# Side-chain swaps in a nanobody against an EthD domain-containing protein

The site on this EthD domain-containing protein poses a mixed chemical problem. Its helices and strands present methionines, leucines and aromatic rings alongside several glutamates, so a binder has to cover greasy surface without stranding charged groups away from water.

Target sequence: MIKVVTLLFKKPGLSKDEFRDYYENHHCQLGEKYLAPHALRYVRRYPILAGDGADDPEFDVMMEVWFENYHAMESAMGEMTTETAQAELSEDEEKLFDRDRTQSFIVDECESDLDVAEAQRDQEEL

Starting nanobody: QLQLVESGGGLVQPGGSLRLSCEASGFTYYLDAMAWYRQAPGKQRELVAFIFSGGVTRYADSVKGRFTISRDNAKNTVYLQMNSLRPEDTAIYYCAKGIIIGFGFRDIYWGKGTPVTVSS

Backbone model:
Amino acid sequence: MIKVVTLLFKKPGLSKDEFRDYYENHHCQLGEKYLAPHALRYVRRYPILAGDGADDPEFDVMMEVWFENYHAMESAMGEMTTETAQAELSEDEEKLFDRDRTQSFIVDECESDLDVAEAQRDQEEL
Amino acid sequence: QLQLVESGGGLVQPGGSLRLSCEASGFTYYLDAMAWYRQAPGKQRELVAFIFSGGVTRYADSVKGRFTISRDNAKNTVYLQMNSLRPEDTAIYYCAKGIIIGFGFRDIYWGKGTPVTVSS
């Protein structure tokens, strides 16, 4: 499973509500168009501050896309990098994002098995 | 310093073959694609082929079946094997490296180009 994480920043001059409304009601439909044949999940995660609420997070939304394997990921990227796709996506992205600040990366995910950990804890009663 | 160094261009007869190479240095990104573009006199630069780090490829229709892009990740090098060359393949061939950010390429870097001439 390949998980691509993208940190996105709203365009200066947009409010957080304007940004989220446009992304969720318009822009994500473009993402769905190109990702649906290939991706397992397409998720936008908007930070909610747990602390004092005085400081904004470094990014405005964390977007995740999951693929079964590298081939699926690269097939989606290949379709999105055509001239037609890029014209459509870039026009919409320039309305929404501060594109110079966007960061993307693949994560090396390490996951605990909590069911196994719980079972091991029960077995230590000797 | 980020650099792309192309080689392998030259003069060749129709039906001949050339292998272009492009060595990339100073790049440390994992989400990338490397590509070959070409520009004939009086025309716009056009995509010839590109290849992702995982090996997925795409080709322009005009070169499918004749050109093959490949990469050696250990040497950070991309190759273009050009077979069955035609006069219309005459162009300056540019190596390019892009980083996939969001749904597009960003930070596209270009080589100086290597000329290819196909004529009798």

All structures and binding effects here come from prediction, not measurement. Each variant is built on the best design so far, the baseline, and compared with it. Swaps are always in the binder, and numbering runs sequentially along each chain, without an antibody scheme.

## Gly54→Asn

Gly54 sits in CDR2, with unknown contacts because the starting design has no reliable placement on the target. Gly54→Asn is worth a look, because it is predicted to impair binding. The variant cannot be placed either, so no contact explains the loss.

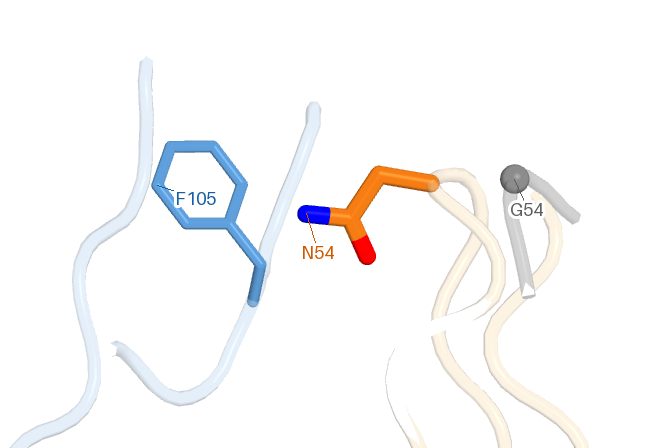
Gly54→Asn near target Phe105, with the old binder overlaid on the new pose, the old residue gray, the new one orange and the target's residues blue. Dashes in these pictures mark polar contacts in a single prediction; the text goes by what most predictions agree on, which may be fewer bonds.

## Arg106→Tyr

Arg106 in CDR3 likewise has no assignable partner. For the modelled complex, Arg106→Tyr is an affinity-reducing change. Trading a positive charge for an aromatic ring leaves the pose unresolved, and the starting design remains the baseline.

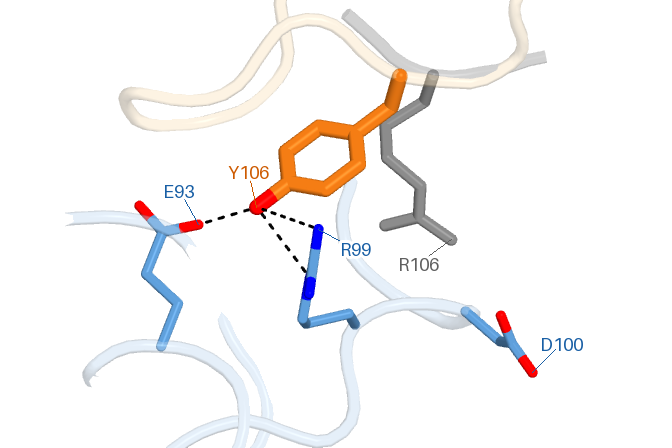
Arg106→Tyr with target Glu93, Arg99 and Asp100.

## Arg106→Thr

The same arginine now becomes a short, neutral side chain. Going by the prediction, Arg106→Thr probably impairs binding. Both replacements remove a charge that might suit this acidic site, but without a dependable pose that is only a guess.

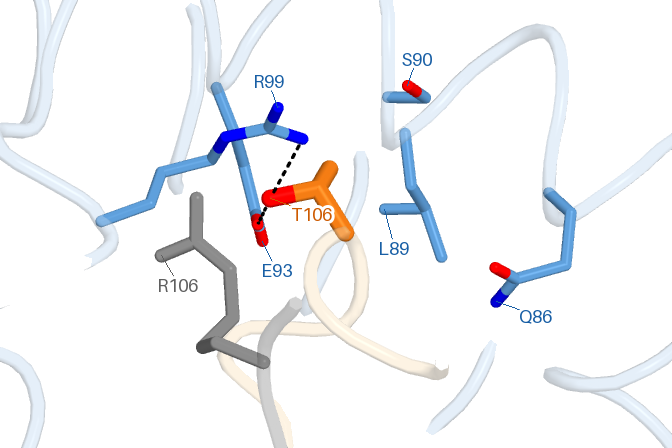
Arg106→Thr with target Gln86, Glu93 and Arg99, the old binder overlaid on the new pose.

## Gly54→Tyr, Val56→Gly and Ile100→Met

Gly54 and Val56 lie in CDR2 and Ile100 in CDR3, all without established contacts. As far as predicted binding goes, this trio is detrimental. Shifting bulk within CDR2 and making a CDR3 side chain more flexible yields no settled complex, and no swap can be singled out.

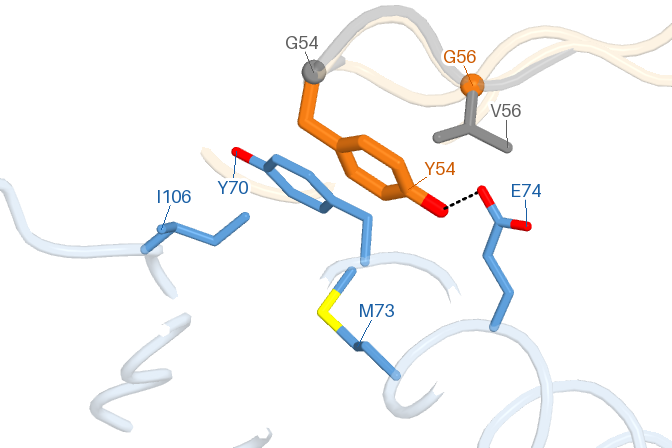
Gly54→Tyr and Val56→Gly with target Tyr70, Met73 and Glu74, the old binder overlaid on the new pose.

## Phe50→Pro, Gly55→Ala and Gly102→Asp

These swaps replace a ring and a glycine in CDR2 and a glycine in CDR3, whose partners are undetermined. Together they make predicted binding weaker. The pose stays uncertain, though all three restrict the backbone, which could disfavor useful loop shapes.

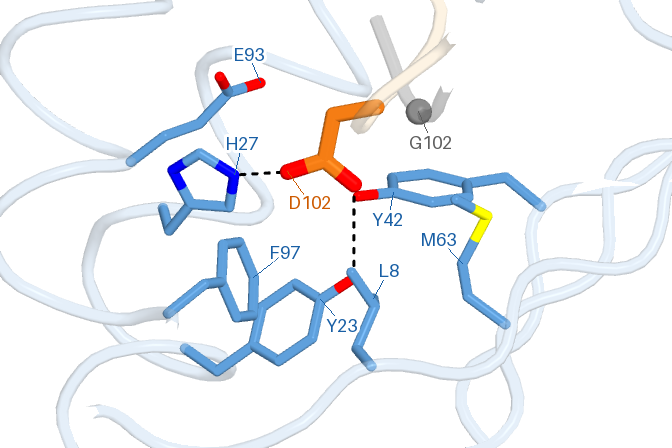
Gly102→Asp with target Tyr42, Met63 and Glu93 among its neighbors.

## Ala33→Tyr

Ala33 is a small CDR1 residue with no known contacts. Carrying Ala33→Tyr, the binder is expected to attach far more firmly, and this becomes the baseline.

The complex now has a credible pose, with CDR2 against the target helix bearing Glu74 and CDR3 reaching a hydrophobic pocket. Tyr33 itself makes no consistent target contact, so direct interactions don't explain the gain. The ring may instead support the neighboring loops.

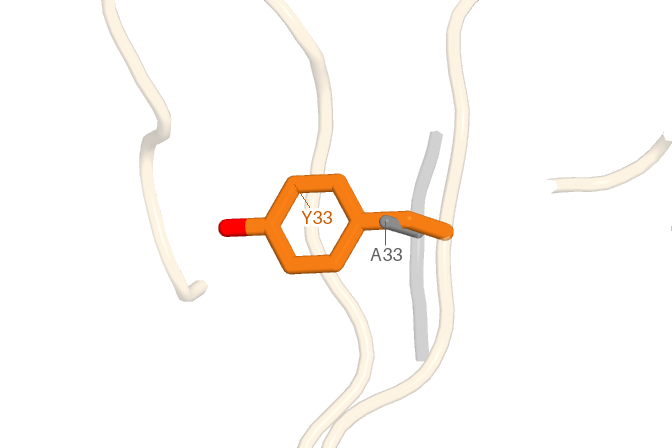
Ala33→Tyr, with no target residue close enough to draw.

## Val56→Asn, Arg58→Asp, Ile101→Gln and Gly104→Tyr

In CDR2, Val56 rests on target His71 and Glu74, while Arg58 hydrogen-bonds to the backbone of target Gly78. In CDR3, Ile101 lies against target Thr102, and Gly104 grazes target Met77 and Gln86.

This set deserves a look, because it sharply impairs predicted binding. The defined pose disappears. Making two aliphatic contacts polar, reversing a charge and enlarging a glycine could each contribute.

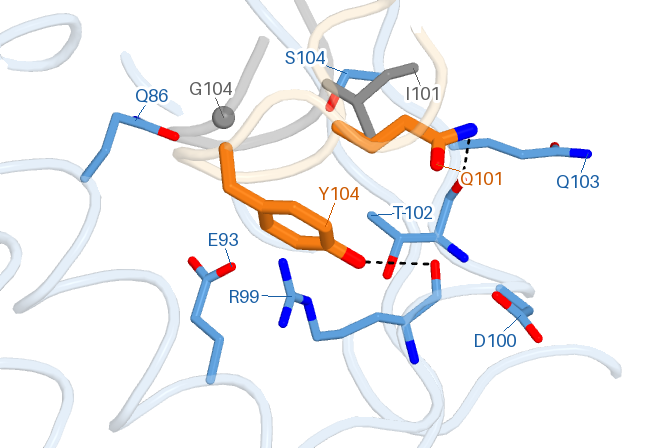
Gly104→Tyr and Ile101→Gln with target Gln86, Glu93, Arg99 and Thr102.

## Tyr29→Gly, Gly54→Arg, Phe105→Arg and Arg106→Pro

Tyr29 in CDR1 has no regular partner, and Gly54 makes a backbone hydrogen bond to target Glu74. Binder Phe105 covers target Met77, Met80, Thr81 and Gln86, while Arg106 brushes target Arg99, Asp100 and Thr102. For the modelled complex, the four swaps are strongly affinity-reducing.

New contacts do form: Arg54 hydrogen-bonds to target Tyr70, and Arg105 makes a salt bridge with target Glu83. However, binder Leu31 leaves target Phe105, and Gly55 loses its backbone bond to target Glu74. The loops may be shifting, perhaps through the new proline or glycine, at a cost the added bonds cannot repay.

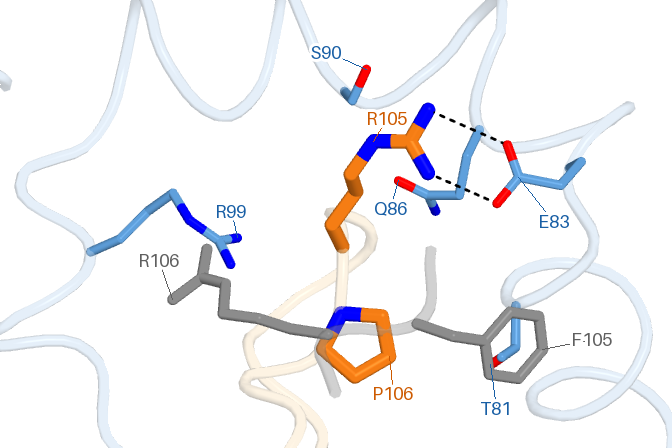
Phe105→Arg and Arg106→Pro with target Thr81, Glu83 and Gln86, the old binder overlaid on the new pose.

## Tyr29→Phe, Val56→Asp and Gly104→Leu

Tyr29 has no lasting contact, Val56 leans on target His71 and Glu74, and Gly104 skims target Met77 and Gln86. By the prediction, this combination probably impairs binding severely.

Leu104 reaches target Leu89, Ser90 and Glu93, and Asp56 hydrogen-bonds to target His71. But Asp56 also puts its carboxylate beside that of target Glu74. Repulsion is a plausible cause, although it isn't tested alone.

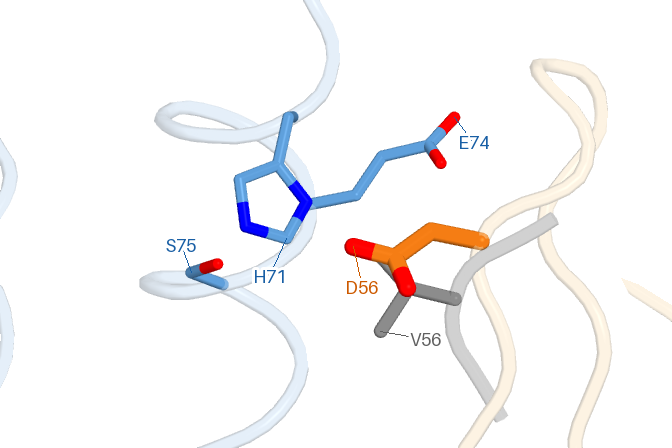
Val56→Asp with target His71, Glu74 and Ser75.

## Tyr29→Phe, Phe50→Tyr, Phe103→His and Phe105→Asp

Tyr29 lacks a steady partner, Phe50 touches target Thr81, and binder Phe105 lies over target Met77 and Met80. Phe103 in CDR3 occupies a pocket lined by target Gly31, Leu35, Tyr42, Met63, Met80 and Leu89.

As far as computed binding goes, these swaps are highly detrimental. No reliable pose survives. Histidine plausibly suits that greasy pocket poorly, though two other contacting side chains also become more polar.

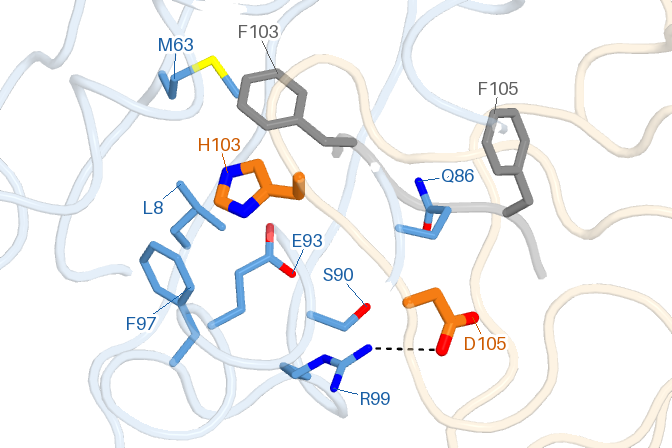
Phe103→His and Phe105→Asp with target Met63, Gln86 and Glu93.

## Ser53→His, Gly54→Asn, Arg58→Ser and Phe103→Ile

In CDR2, Ser53 and Gly54 hydrogen-bond to target Glu74, and Arg58 to target Gly78. Phe103 fills the pocket. Swapping all four makes predicted binding much weaker.

The binder can no longer be placed with confidence. Isoleucine is hydrophobic but lacks the ring's reach, so the pocket may be underfilled just as CDR2's hydrogen bonds are disturbed.

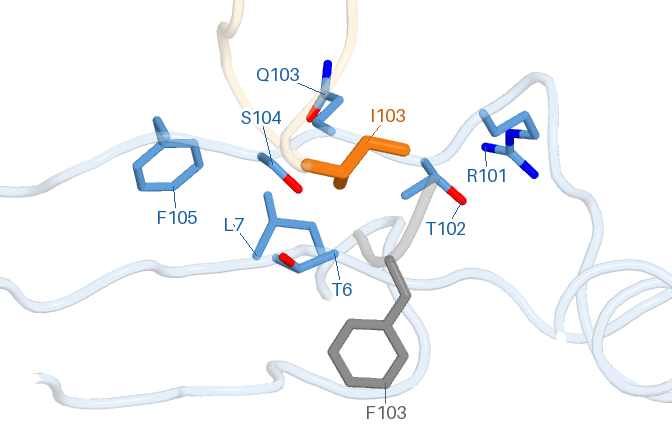
Phe103→Ile with target Thr6, Thr102 and Ser104, the variant overlaid on the earlier design's pose.

## Gly55→Arg, Val56→Phe and Ile100→Pro

Gly55 and Val56 both make backbone hydrogen bonds to target Glu74, and Ile100 rests on target Met77. Carrying these swaps, the binder is expected to attach far less firmly.

There is no trustworthy pose to inspect. Two bulky residues could crowd the CDR2 turn, and proline could bend CDR3 out of position.

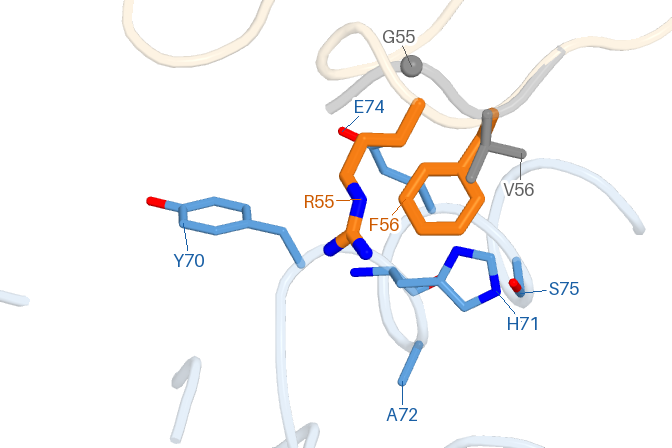
Val56→Phe and Gly55→Arg with target Tyr70, His71 and Glu74, the variant overlaid on the earlier design's pose.

## Ser53→Leu, Arg58→Lys and Phe105→His

Ser53 hydrogen-bonds to target Glu74 and Arg58 to target Gly78, while binder Phe105 covers target Met77, Met80, Thr81 and Gln86. This trio is worth a look, because it improves predicted binding. All three swaps join Tyr33 in the baseline.

Leu53 only grazes target Glu74, Lys58 lies along target Gly78 and Glu79, and His105 meets target Arg99. Elsewhere, Tyr33 reaches target Thr81, and framework Leu47 gains packing and a backbone hydrogen bond with target Glu83, although Gly55 loses its bond to target Glu74. A broader footprint may outweigh the lost bonds, but no single swap can take the credit.

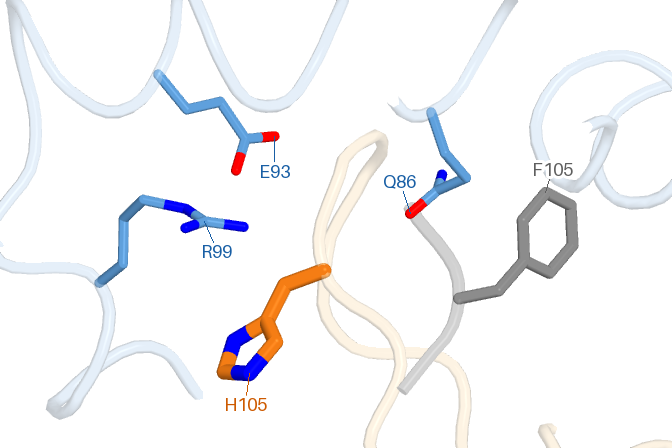
Phe105→His with target Gln86, Glu93 and Arg99, the old binder overlaid on the new pose.

## Tyr33→Ile

Tyr33 now sits against target Thr81. For the modelled complex, Tyr33→Ile is a strongly affinity-reducing change, so tyrosine stays.

Ile33 still touches target Thr81, and His105 joins it there. Yet Leu31 loses target Val4, and Leu47 loses both interactions with target Glu83. Since alanine also fares much worse than tyrosine, the ring probably helps position other parts of the binder.

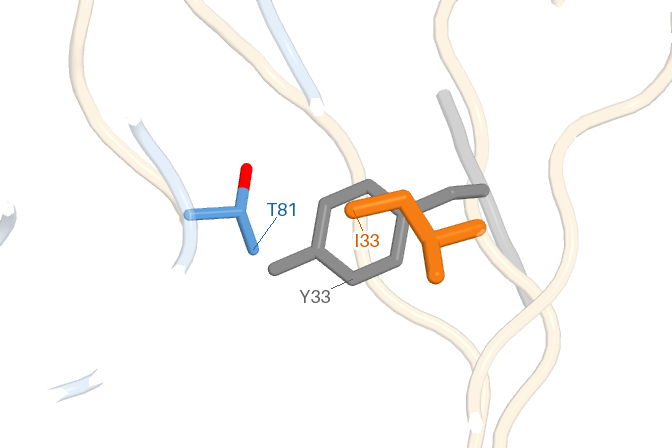
Tyr33→Ile beside target Thr81.

## His105→Arg

His105 rests against target Arg99. By the prediction, His105→Arg probably makes no real difference to binding, and the baseline keeps histidine.

Arg105 hydrogen-bonds to the backbone of target Arg99 and Asp100. Those bonds may only just pay for ordering a long side chain and taking it partly out of water.

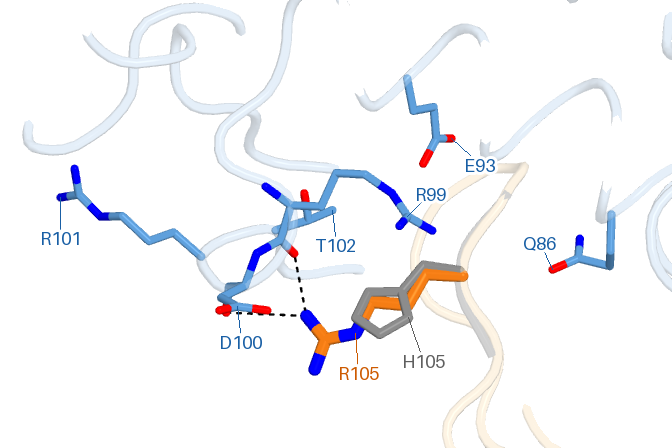
His105→Arg with target Glu93, Arg99 and Asp100.

## Tyr30→Pro, Leu53→Ser, Ile99→Thr and His105→Arg

Tyr30 in CDR1 contacts target Tyr70 and Ile106, and Leu53 brushes target Glu74. In CDR3, Ile99 has no steady partner and His105 meets target Arg99. As far as predicted binding goes, the set is beneficial, and all four swaps enter the baseline.

Pro30 keeps the same partners, Ser53 makes only glancing contact, and Thr99 has no regular contact either. Arg105 again bonds to the backbone of target Arg99 and Asp100. Because that swap is about neutral alone, the gain seems to need at least one of the others. Proline might stiffen CDR1, but the contacts don't settle it.

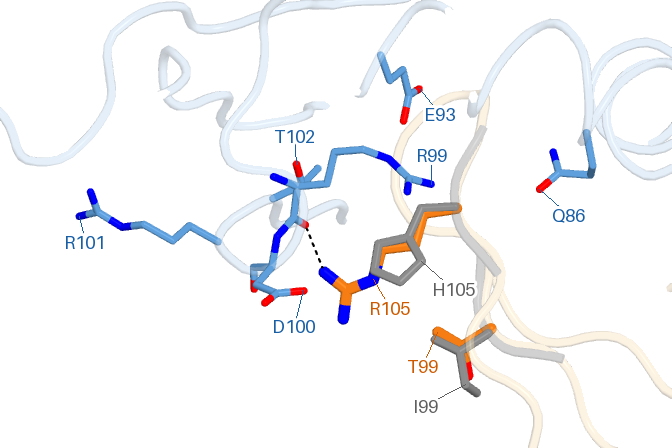
His105→Arg and Ile99→Thr with target Gln86, Arg99 and Asp100.

## Val56→Leu, Gly102→Glu and Phe103→Ser

Val56 lies on target His71 and Glu74, Gly102 makes a backbone hydrogen bond to target Ser104, and Phe103 fills the pocket, now also touching target Val65. These swaps make predicted binding much weaker.

The pose becomes unreliable. Serine is probably too small and polar for the pocket, consistent with the variants carrying histidine or isoleucine there. Glutamate may also fit badly where glycine approaches the target strand.

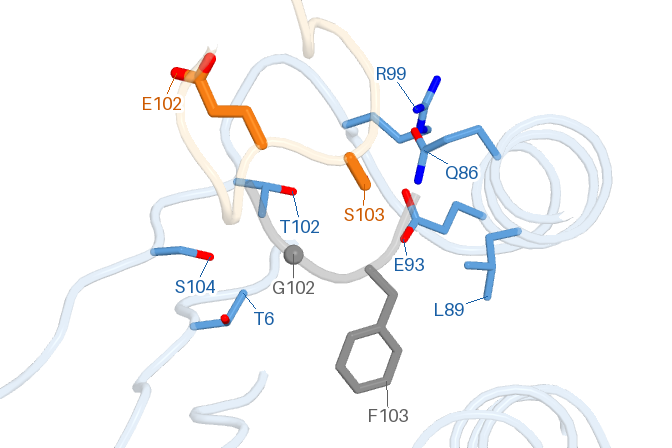
Phe103→Ser and Gly102→Glu with target Leu89, Glu93 and Ser104, the variant overlaid on the earlier design's pose.

## Leu31→Val, Gly54→Asn and Ile100→Asp

Leu31 in CDR1 nestles among target Met73, Ser104, Phe105 and Ile106. Gly54 bonds to target Glu74, and Ile100 covers target Met77. Carrying these swaps, the binder is expected to attach far less firmly.

No dependable pose remains. Valine may be too short, and aspartate would be costly to bury against methionine. Gly54→Asn could contribute too, since it is unfavorable alone in the starting design.

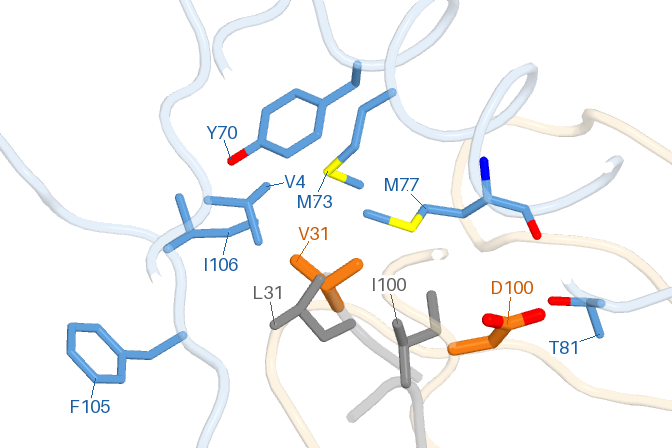
Leu31→Val and Ile100→Asp with target Met73, Met77 and Phe105, the variant overlaid on the earlier design's pose.

## The best design and what this target favors

The best design carries Tyr30→Pro, Ala33→Tyr, Arg58→Lys, Ile99→Thr and Phe105→Arg, with position 53 back at serine. Its interface is confidently modelled, and it is predicted to bind far better than the start.

Its sequence: QLQLVESGGGLVQPGGSLRLSCEASGFTYPLDYMAWYRQAPGKQRELVAFIFSGGVTKYADSVKGRFTISRDNAKNTVYLQMNSLRPEDTAIYYCAKGTIIGFGRRDIYWGKGTPVTVSS

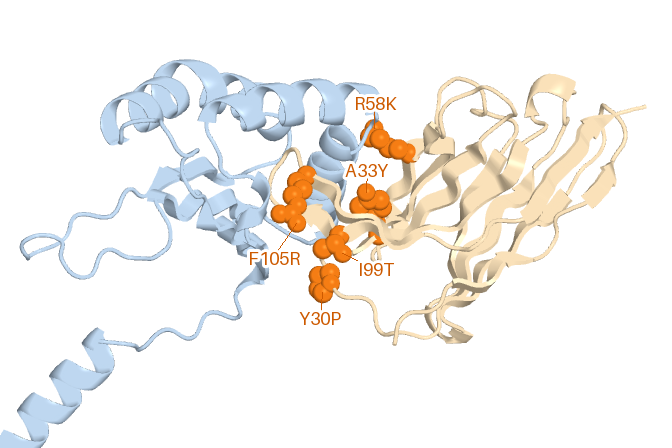
The whole final complex, with the target pale blue, the binder pale orange and side chains that differ from the start as orange spheres.

The predictions most clearly favor tyrosine at binder position 33, where single swaps put it far ahead of alanine and isoleucine. They also favor hydrophobic contacts: Phe103 in the pocket around target Leu35, Met63 and Met80, Leu31 against target Met73 and the nearby strand, and Phe52 and Ile100 on target Met77. That evidence is softer, because Phe52 is never varied and the others change only in groups.

Around target Glu74, the favored CDR2 keeps Gly54 and a compact, uncharged Val56, both making backbone hydrogen bonds. Lys58 suits the surface by target Glu79. In CDR3, Gly102 and Gly104 let the backbone bond to the target, while position 105 accepts histidine or arginine.

The predictions argue against acidic side chains beside target Glu74 or Met77, smaller or more polar residues at binder position 103, and added bulk at the interface glycines. Extra hydrogen bonds or a salt bridge do not guarantee better predicted binding, so keep the hydrophobic contacts and the loop shapes that present them.